# Substitutions in a nanobody against an HxlR family regulator

A cysteine, set in a helix with a lysine for its neighbour, marks this site on the target, an HxlR family transcriptional regulator from Bacteroidota. The surrounding surface combines helices, loops and strands, and the binder is a nanobody of 123 residues.

Target sequence: MATQVKLSSSNAYNLTVLAASCNVNDILKAISPRWKMQILCKISSGTSQFSRLKDLFPTLSDQILGKRLAELVTEELVIKKQVPGTVPLQTSYIATPKGMALMEIMDQLHEWGEKEW

Starting binder: EVQLLESGGGEVQPGGSLRLSCAASGFAVSTDSLSWYRQAPGKQREWVSTINPDGVTFYAESVKGRFTISRDNAKNTLYLQMSSLRAEDTAVYYCAKFLYSTSSSGTIFRMYWGQGTLVTVKP

This is the structural model for those sequences.
Amino acid sequence: MATQVKLSSSNAYNLTVLAASCNVNDILKAISPRWKMQILCKISSGTSQFSRLKDLFPTLSDQILGKRLAELVTEELVIKKQVPGTVPLQTSYIATPKGMALMEIMDQLHEWGEKEW
Amino acid sequence: EVQLLESGGGEVQPGGSLRLSCAASGFAVSTDSLSWYRQAPGKQREWVSTINPDGVTFYAESVKGRFTISRDNAKNTLYLQMSSLRAEDTAVYYCAKFLYSTSSSGTIFRMYWGQGTLVTVKP
Repeated sequence: MATQVKLSSSNAYNLTVLAASCNVNDILKAISPRWKMQILCKISSGTSQFSRLKDLFPTLSDQILGKRLAELVTEELVIKKQVPGTVPLQTSYIATPKGMALMEIMDQLHEWGEKEW
Repeated sequence: EVQLLESGGGEVQPGGSLRLSCAASGFAVSTDSLSWYRQAPGKQREWVSTINPDGVTFYAESVKGRFTISRDNAKNTLYLQMSSLRAEDTAVYYCAKFLYSTSSSGTIFRMYWGQGTLVTVKP
């Protein structure tokens, strides 16, 4: 095995959090795309369906919403799951522990910005 | 108005169990993702567990297999069943919910917290 370990999702989450504290500019670039954090926040508060997310962002095209969701899934901020027992089979987007941790950081940034900015 | 009120904390022996409750008002626990967090003395607040509206649950690795998040929609209450408690589980436990809304008066990006309930696992 190379010195970089193939990691479980929990271990990858921990290492990503540590890397984020060392590479702030890369993190800011990754979270800055238009709509991306707003979509993550709505998923984190419980909006889990593509159609529901589209209703919340009426000027957002399906192509851009799809792109942002794919980015969030690739970055392990969100997972995409099939909802068992639904007909037709529904897809649910769910914030991961990494996504929830980022939302707490964003809340702290919001609080700081209200006081200082 | 969103309000979250935790209860059920106390002192317990190692290996013991507690159930924490979070009474919610201003929203239905069935419609929102809800989380437990904890903050040990001198440490940063850390995420513990989340339950989503469709019932999917997540746990921090440190509590997986020992803690169970659940909710009672009729009582509008979130729970955290804690078992096999260890000294490192000693913390103030908070329930939390995110709010994000857009309006003509601006965007609200905020996390709502309860006041917390203390869990102490005796050495």

Numbering runs sequentially along each chain, without an antibody scheme. Every structure here, like every gain, loss or tie, is a computed estimate rather than a measurement.

At the start, the binder's CDR3 loop lies against the target helices carrying that cysteine, C41, and M103. CDR1 forms a backbone hydrogen bond with target S45, while CDR2 reaches target strand residues I79, S92 and I94. All substitutions are in the binder, and each variant is made from the baseline, the best design so far.

## 1. Position 54

With D to F at position 54, predicted affinity is far lower than for the starting design, which remains the baseline. The aspartate hydrogen-bonds to target S92, whereas the variant cannot be placed reliably on the target. A bulky phenyl ring has no oxygen to accept that bond, which may explain the loss.

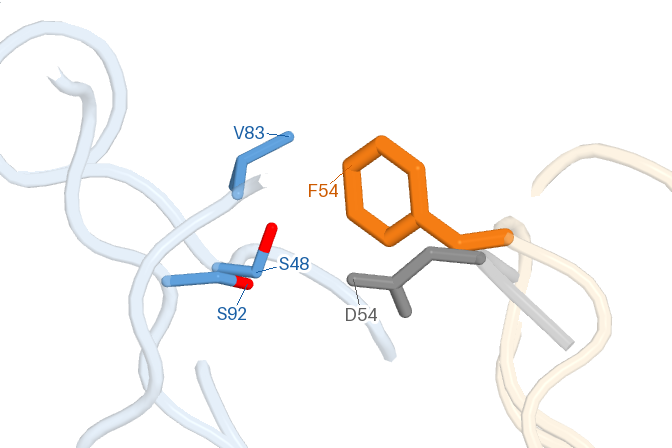
D to F at position 54, with the old side chain gray, the new one orange, and target S48, V83 and S92 blue. Throughout, dashed lines are the polar contacts of just the one model drawn; a bond that most other predictions lack is treated as absent in the text.

## 2. Positions 32, 50 and 54

This variant combines D to H at position 32, T to L at position 50 and D to K at position 54, and scores far below the baseline. Beforehand, binder D32 only grazes target S45, binder T50 has no stable partner, and binder D54 bonds to target S92. The new pose is uncertain. Reversing the charge at 54 is a plausible culprit, but its effect is not isolated.

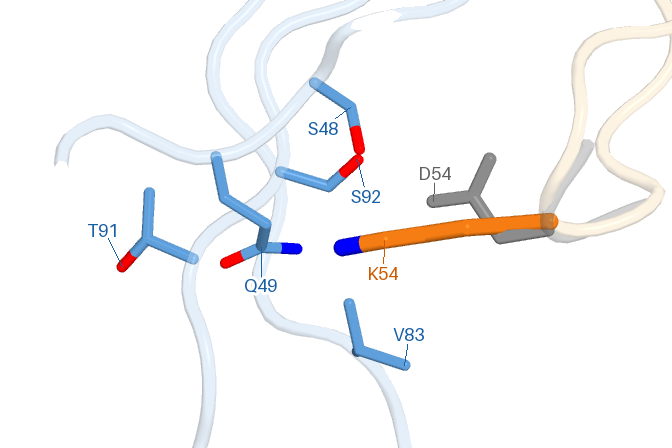
D to K at position 54, laid onto the earlier pose near target S48, Q49 and S92.

## 3. Positions 100, 103 and 109

Y to D at position 100, S to G at position 103 and F to Y at position 109 give a far higher predicted affinity, and all are carried forward. Binder Y100 rests against target C41 and K42; the aspartate gives up C41 but forms a salt bridge with K42. The ring at 109 keeps target C41, M103 and M106, adds M37, and leaves D107 and H110. Binder position 103 makes no lasting contact either way.

Elsewhere, binder W47 and T50 gain target M100, and binder R110 meets target H110. The charge pair and the methionine packing could both help, but no single substitution can take the credit.

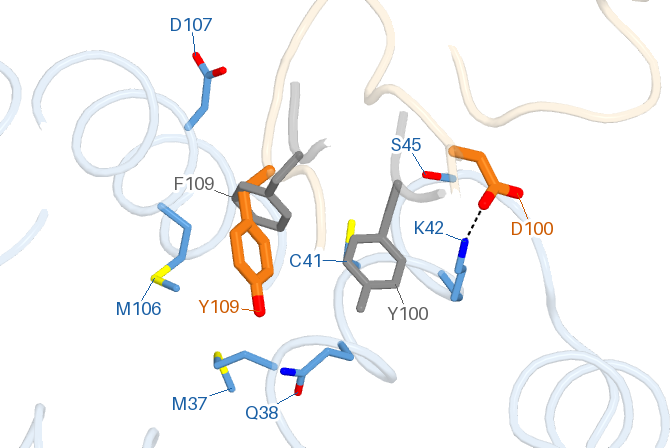
F to Y at position 109 and Y to D at position 100, with target M37, C41, K42 and M106.

## 4. Position 102

T to Q at position 102 leaves predicted affinity about the same and is not kept. The threonine's faint contact with target K42 disappears, as does the packing of binder D100 against that lysine. Meanwhile, binder S104 and I108 pick up target F57 and H110, respectively. These changes may offset one another.

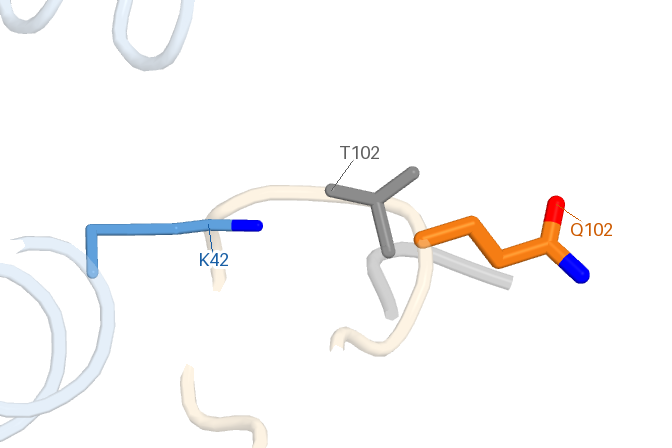
T to Q at position 102, beside target K42.

## 5. Positions 53, 56 and 102

Together, P to T at position 53, V to E at position 56 and T to W at position 102 score far below the baseline. The original proline sits against target G46, the valine against target K81 and I94, and the threonine just reaches target K42. No dependable arrangement emerges for the variant. Losing proline's rigidity or putting a charge beside an isoleucine could each be costly.

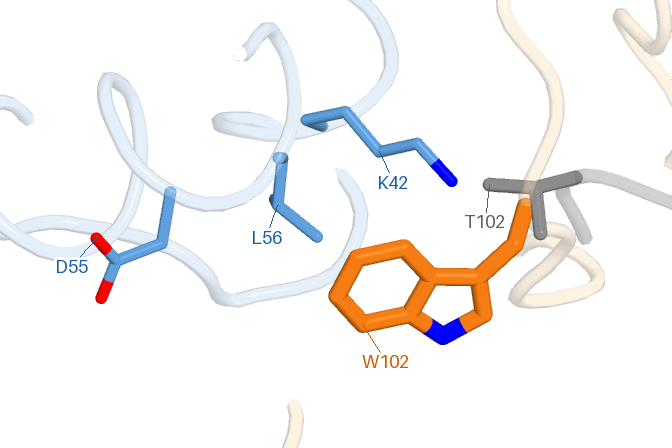
T to W at position 102, with target K42, D55 and L56.

## 6. Positions 33, 100 and 109

Predicted affinity is far lower after S to A at position 33, D to Y at position 100 and Y to I at position 109. In the baseline, these positions supply the backbone bond to target S45, the salt bridge to target K42 and a ring among the target's sulfur-containing side chains. The variant's placement is too doubtful to show which of these suffers.

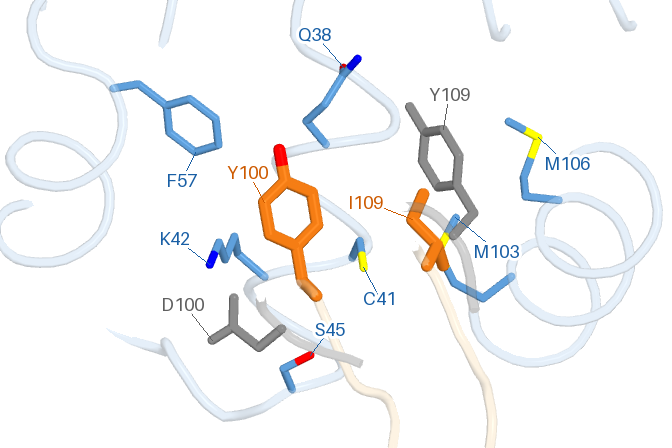
Y to I at position 109 and D to Y at position 100, with target C41, K42, M103 and M106.

## 7. Positions 33, 101 and 109

S to M at position 33, S to N at position 101 and Y to R at position 109 put the variant far below the baseline, without a trustworthy pose. Before the change, binder S33 bonds to target S45 and binder S101 brushes target K42. Arginine seems poorly suited to the tyrosine's nonpolar surroundings, target M37, C41, M103 and M106, although the other substitutions may contribute.

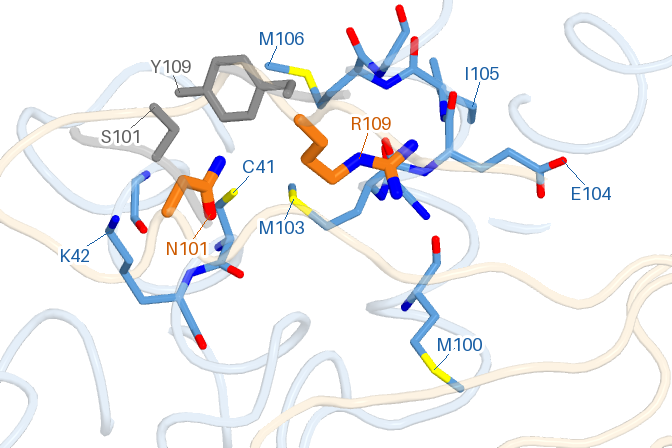
Y to R at position 109 and S to N at position 101, overlaid on the earlier pose with target C41, K42, M103 and M106.

## 8. Positions 100 and 110

Pairing D to Q at position 100 with R to Y at position 110 makes predicted affinity far lower. Neutral glutamine cannot reproduce the salt bridge to target K42, and tyrosine replaces an arginine that lies against target H110. Either lost charge might matter, but the modelled complex is too uncertain to say.

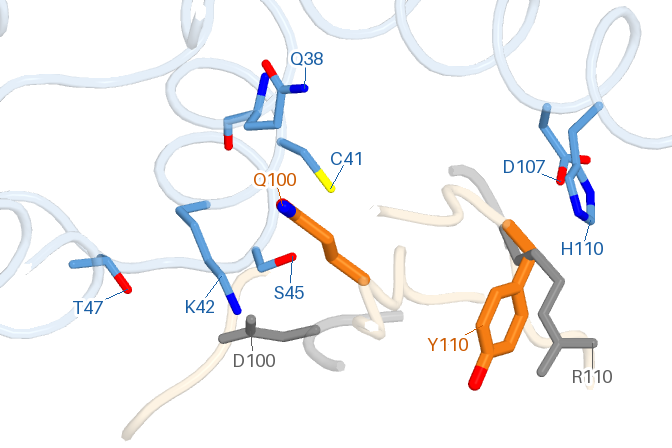
D to Q at position 100 and R to Y at position 110, with target K42, D107 and H110.

## 9. Position 33

On its own, S to A at position 33 scores far below the baseline. The backbone bond to target S45 survives, so the residue's direct contact does not explain the drop. Packing is lost elsewhere, between binder T50 and target M100 and between binder D100 and target K42, suggesting an indirect role for the serine hydroxyl. This substitution could also be enough to account for variant 6.

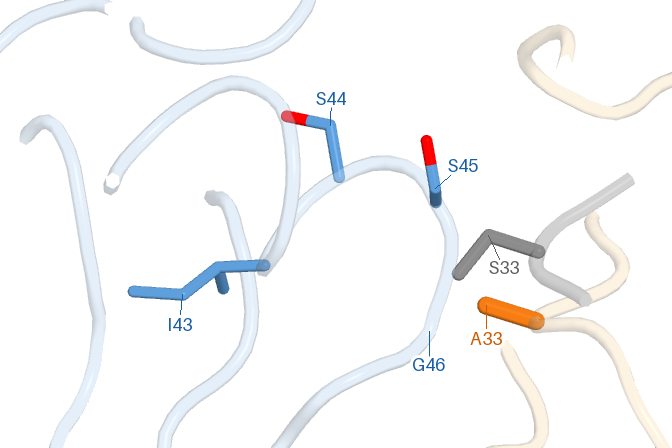
S to A at position 33, next to target I43, S44, S45 and G46.

## 10. Positions 56, 98 and 108

With V to E at position 56, F to L at position 98 and I to F at position 108, predicted affinity is far lower. In the baseline, binder F98 nestles against target S44, M100 and M103, while binder I108 skims target C41 and H110. The variant has no convincing fit. Leucine may cover the methionines less well, but the glutamate at 56, shared with variant 5, is also suspect.

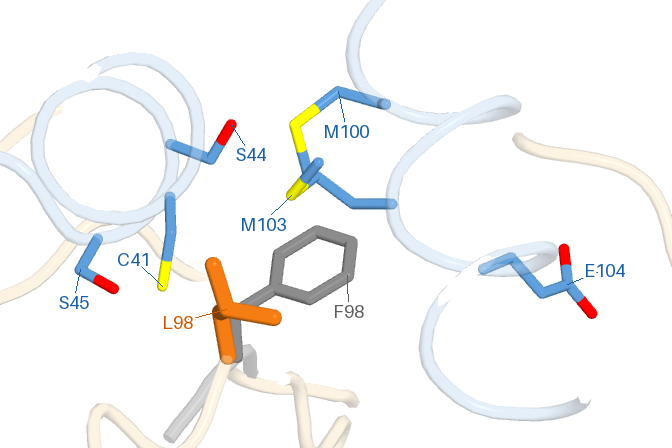
F to L at position 98, with target S44, M100 and M103.

## 11. Positions 58 and 107

The variant carrying F to Y at position 58 and T to E at position 107 scores far below the baseline. The phenylalanine contacts target I94 and P97, and the threonine contacts target Q38; where their replacements sit is unresolved. A hydroxyl on a hydrophobic patch or a new charge in CDR3 could be responsible.

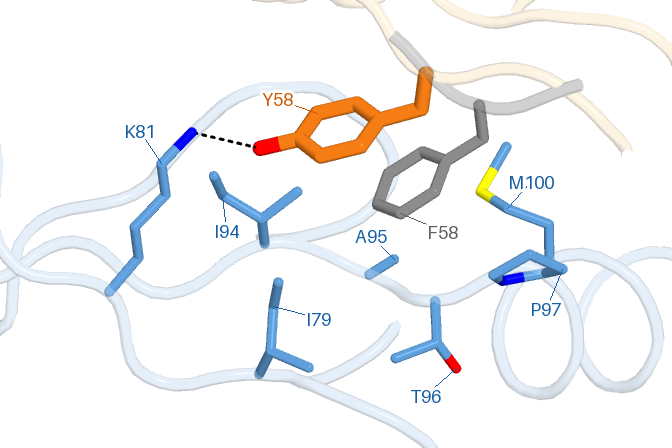
F to Y at position 58, with target I79, I94 and P97.

## 12. Position 54

D to G at position 54 yields a far lower predicted affinity. In this baseline the aspartate hydrogen-bonds to target S48 and S92, and glycine holds on to neither. Binder N52 and T50 also lose target I94 and M100, respectively, though binder I108 gains target H110. Since glycine adds no bulk, crowding alone is unlikely to explain the losses at this position.

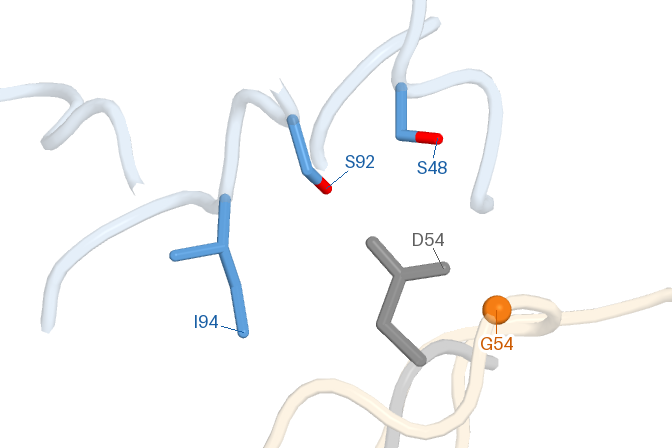
D to G at position 54, with target S48, S92 and I94.

## 13. Position 54

With D to H at position 54, the design scores far below the baseline. Histidine can form hydrogen bonds, yet no reliable pose shows it taking over those to target S48 and S92. Alongside phenylalanine and glycine, this suggests that the serines favor a short, negatively charged acceptor. The aspartate stays.

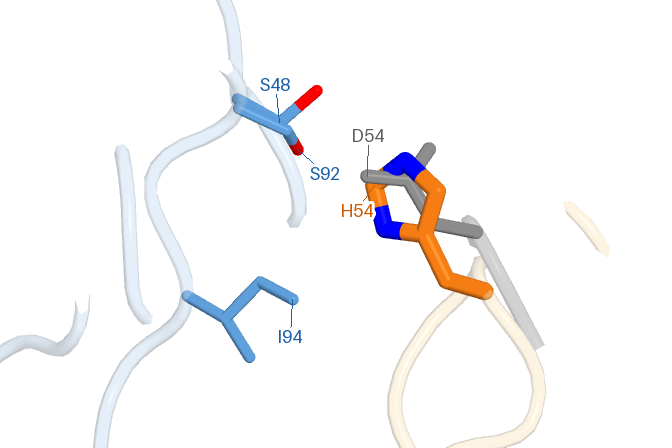
D to H at position 54, near target S48, S92 and I94.

## 14. Positions 33 and 100

Combining S to Q at position 33 with D to Y at position 100 gives a higher predicted affinity and a new baseline. In place of the backbone bond to target S45, the glutamine lies against target I94 and A95 and hydrogen-bonds to the A95 backbone. The restored tyrosine meets target C41, giving up the salt bridge to K42.

The pose shifts as well. Binder N52 gains hydrogen bonds to target S92 and the Y93 backbone, and binder T50 moves from target M100 to I94. Binder W47 and V56 lose target M100 and I94, respectively. Glutamine's longer polar reach plausibly supports this arrangement, though the substitutions are not separated. The salt bridge is evidently dispensable here.

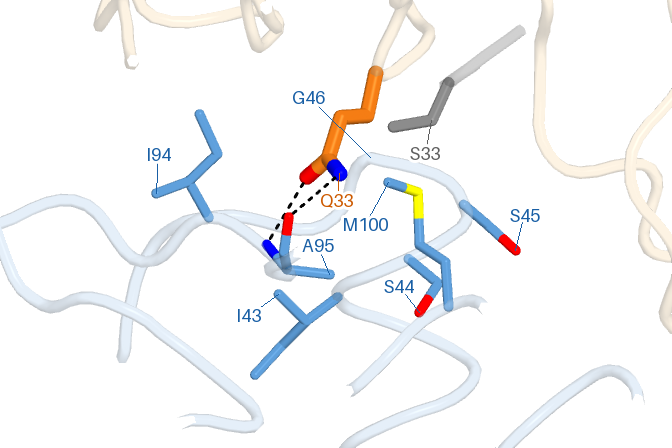
S to Q at position 33, with target S45, I94 and A95.

## 15. Position 109

Y to F at position 109 scores level with the baseline, so tyrosine is retained. Both rings touch target C41 and D107. Phenylalanine loses target M103 and a backbone hydrogen bond with D107, but gains M106 and H110. The hydroxyl therefore seems to matter little in this setting.

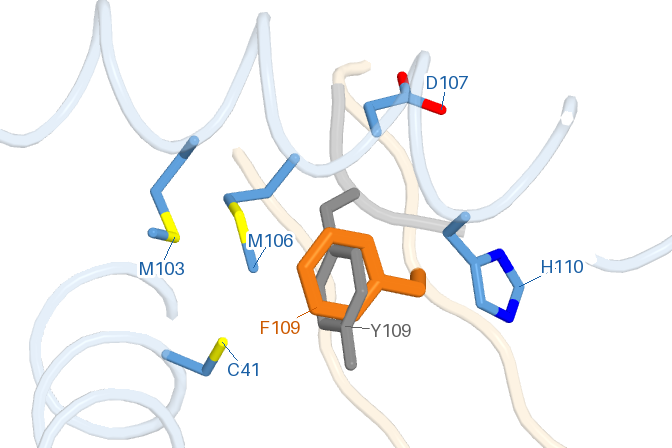
Y to F at position 109, among target C41, M103, M106, D107 and H110.

## 16. Positions 51, 58 and 98

After I to G at position 51, F to Y at position 58 and F to M at position 98, predicted affinity is lower. Position 51 loses a marginal contact with target I94. The ring at 58 keeps target I79 and trades T96 and P97 for I94, while position 98 keeps target S44 and M103 and trades C41 for M100.

Binder Q33 shifts its packing from target A95 to S44 and regains the backbone bond to S45. Binder N52 loses its bond to target S92, and binder P53 leaves target G46. Glycine may loosen CDR2, but the cause is not isolated.

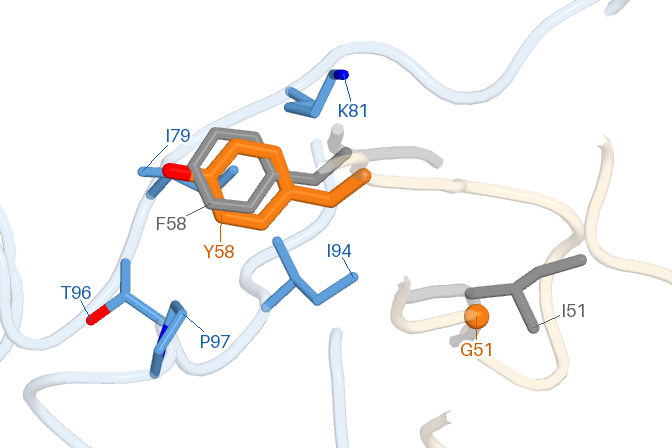
F to Y at position 58 and I to G at position 51, with target I79, I94, T96 and P97.

## 17. Position 58

F to L at position 58 scores above the baseline and is carried forward. Leucine keeps target I79 and exchanges T96 and P97 for I94, while binder V56 moves from target V83 to I94. A smaller aliphatic side chain probably fits these isoleucines better. Tyrosine reaches the same partners in variant 16, so the identity of the neighbours alone does not foretell an outcome.

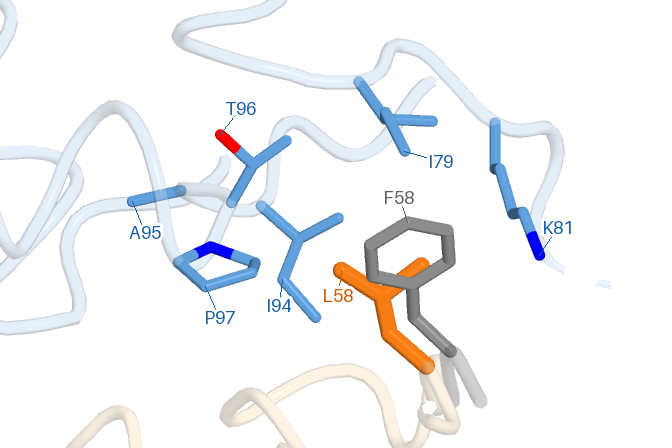
F to L at position 58, with target I79, I94, T96 and P97.

## 18. Positions 31, 56 and 58

T to I at position 31, V to I at position 56 and L to I at position 58 leave predicted affinity essentially unchanged, and the baseline stands. Position 31 remains at the fringe of target S45 and G46, and position 58 still meets target I79 and I94. The isoleucine at 56 adds target V83 and S92 to K81 and I94, but the wider contact brings no evident net benefit.

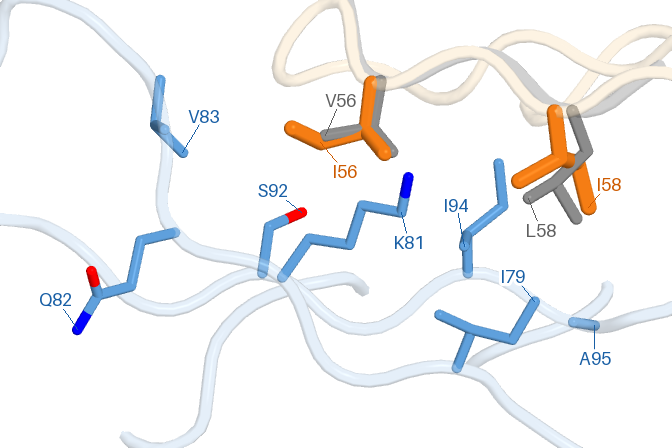
V to I at position 56 and L to I at position 58, with target I79, K81, V83, S92 and I94.

## What this target wants from a binder

The best design is variant 17, whose predicted affinity is far higher than the start's and whose interface is modelled with confidence. It carries S to Q at position 33, F to L at position 58, S to G at position 103 and F to Y at position 109.

Final binder: EVQLLESGGGEVQPGGSLRLSCAASGFAVSTDQLSWYRQAPGKQREWVSTINPDGVTLYAESVKGRFTISRDNAKNTLYLQMSSLRAEDTAVYYCAKFLYSTGSSGTIYRMYWGQGTLVTVKP

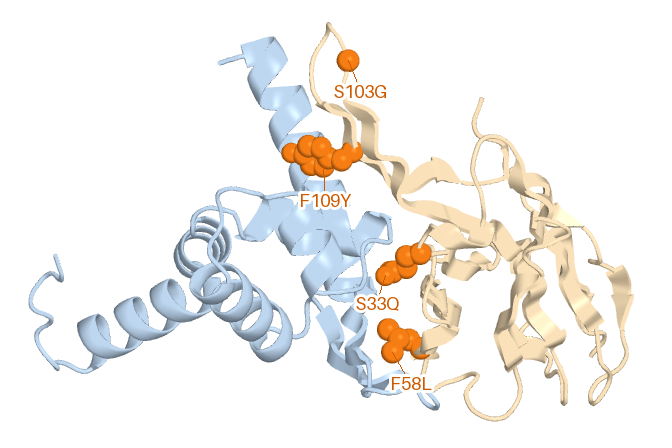
The whole final complex, with the target pale blue, the binder pale orange and the side chains that differ from the start as orange spheres.

Along the target's strands and nearby loop, the predictions favor precise hydrogen bonding. The clearest preference is for aspartate at binder position 54, which ends up bonded to target S48, Q49 and S92. Binder N52 and Q33 add amides that reach the backbone of target Y93 and A95, respectively. Beside them, branched hydrophobic side chains suit target I79 and I94: leucine at 58 with valine at 56, or isoleucine at both.

On the helices, the predictions favor designs with aromatic CDR3 residues. Binder F98 covers target S44 and M103, binder Y100 lies against target C41 and K42, and either tyrosine or phenylalanine serves at 109. Binder R110 pairs with target D107, while binder M111 and W47, neither of them varied, contact target M100 and P97, respectively.

The predictions argue most directly against replacing binder D54 or putting alanine at 33. Glutamate at 56, glycine at 51, tyrosine at 58 and nonaromatic residues at 98 or 109 also warrant caution, although they appear only alongside other substitutions.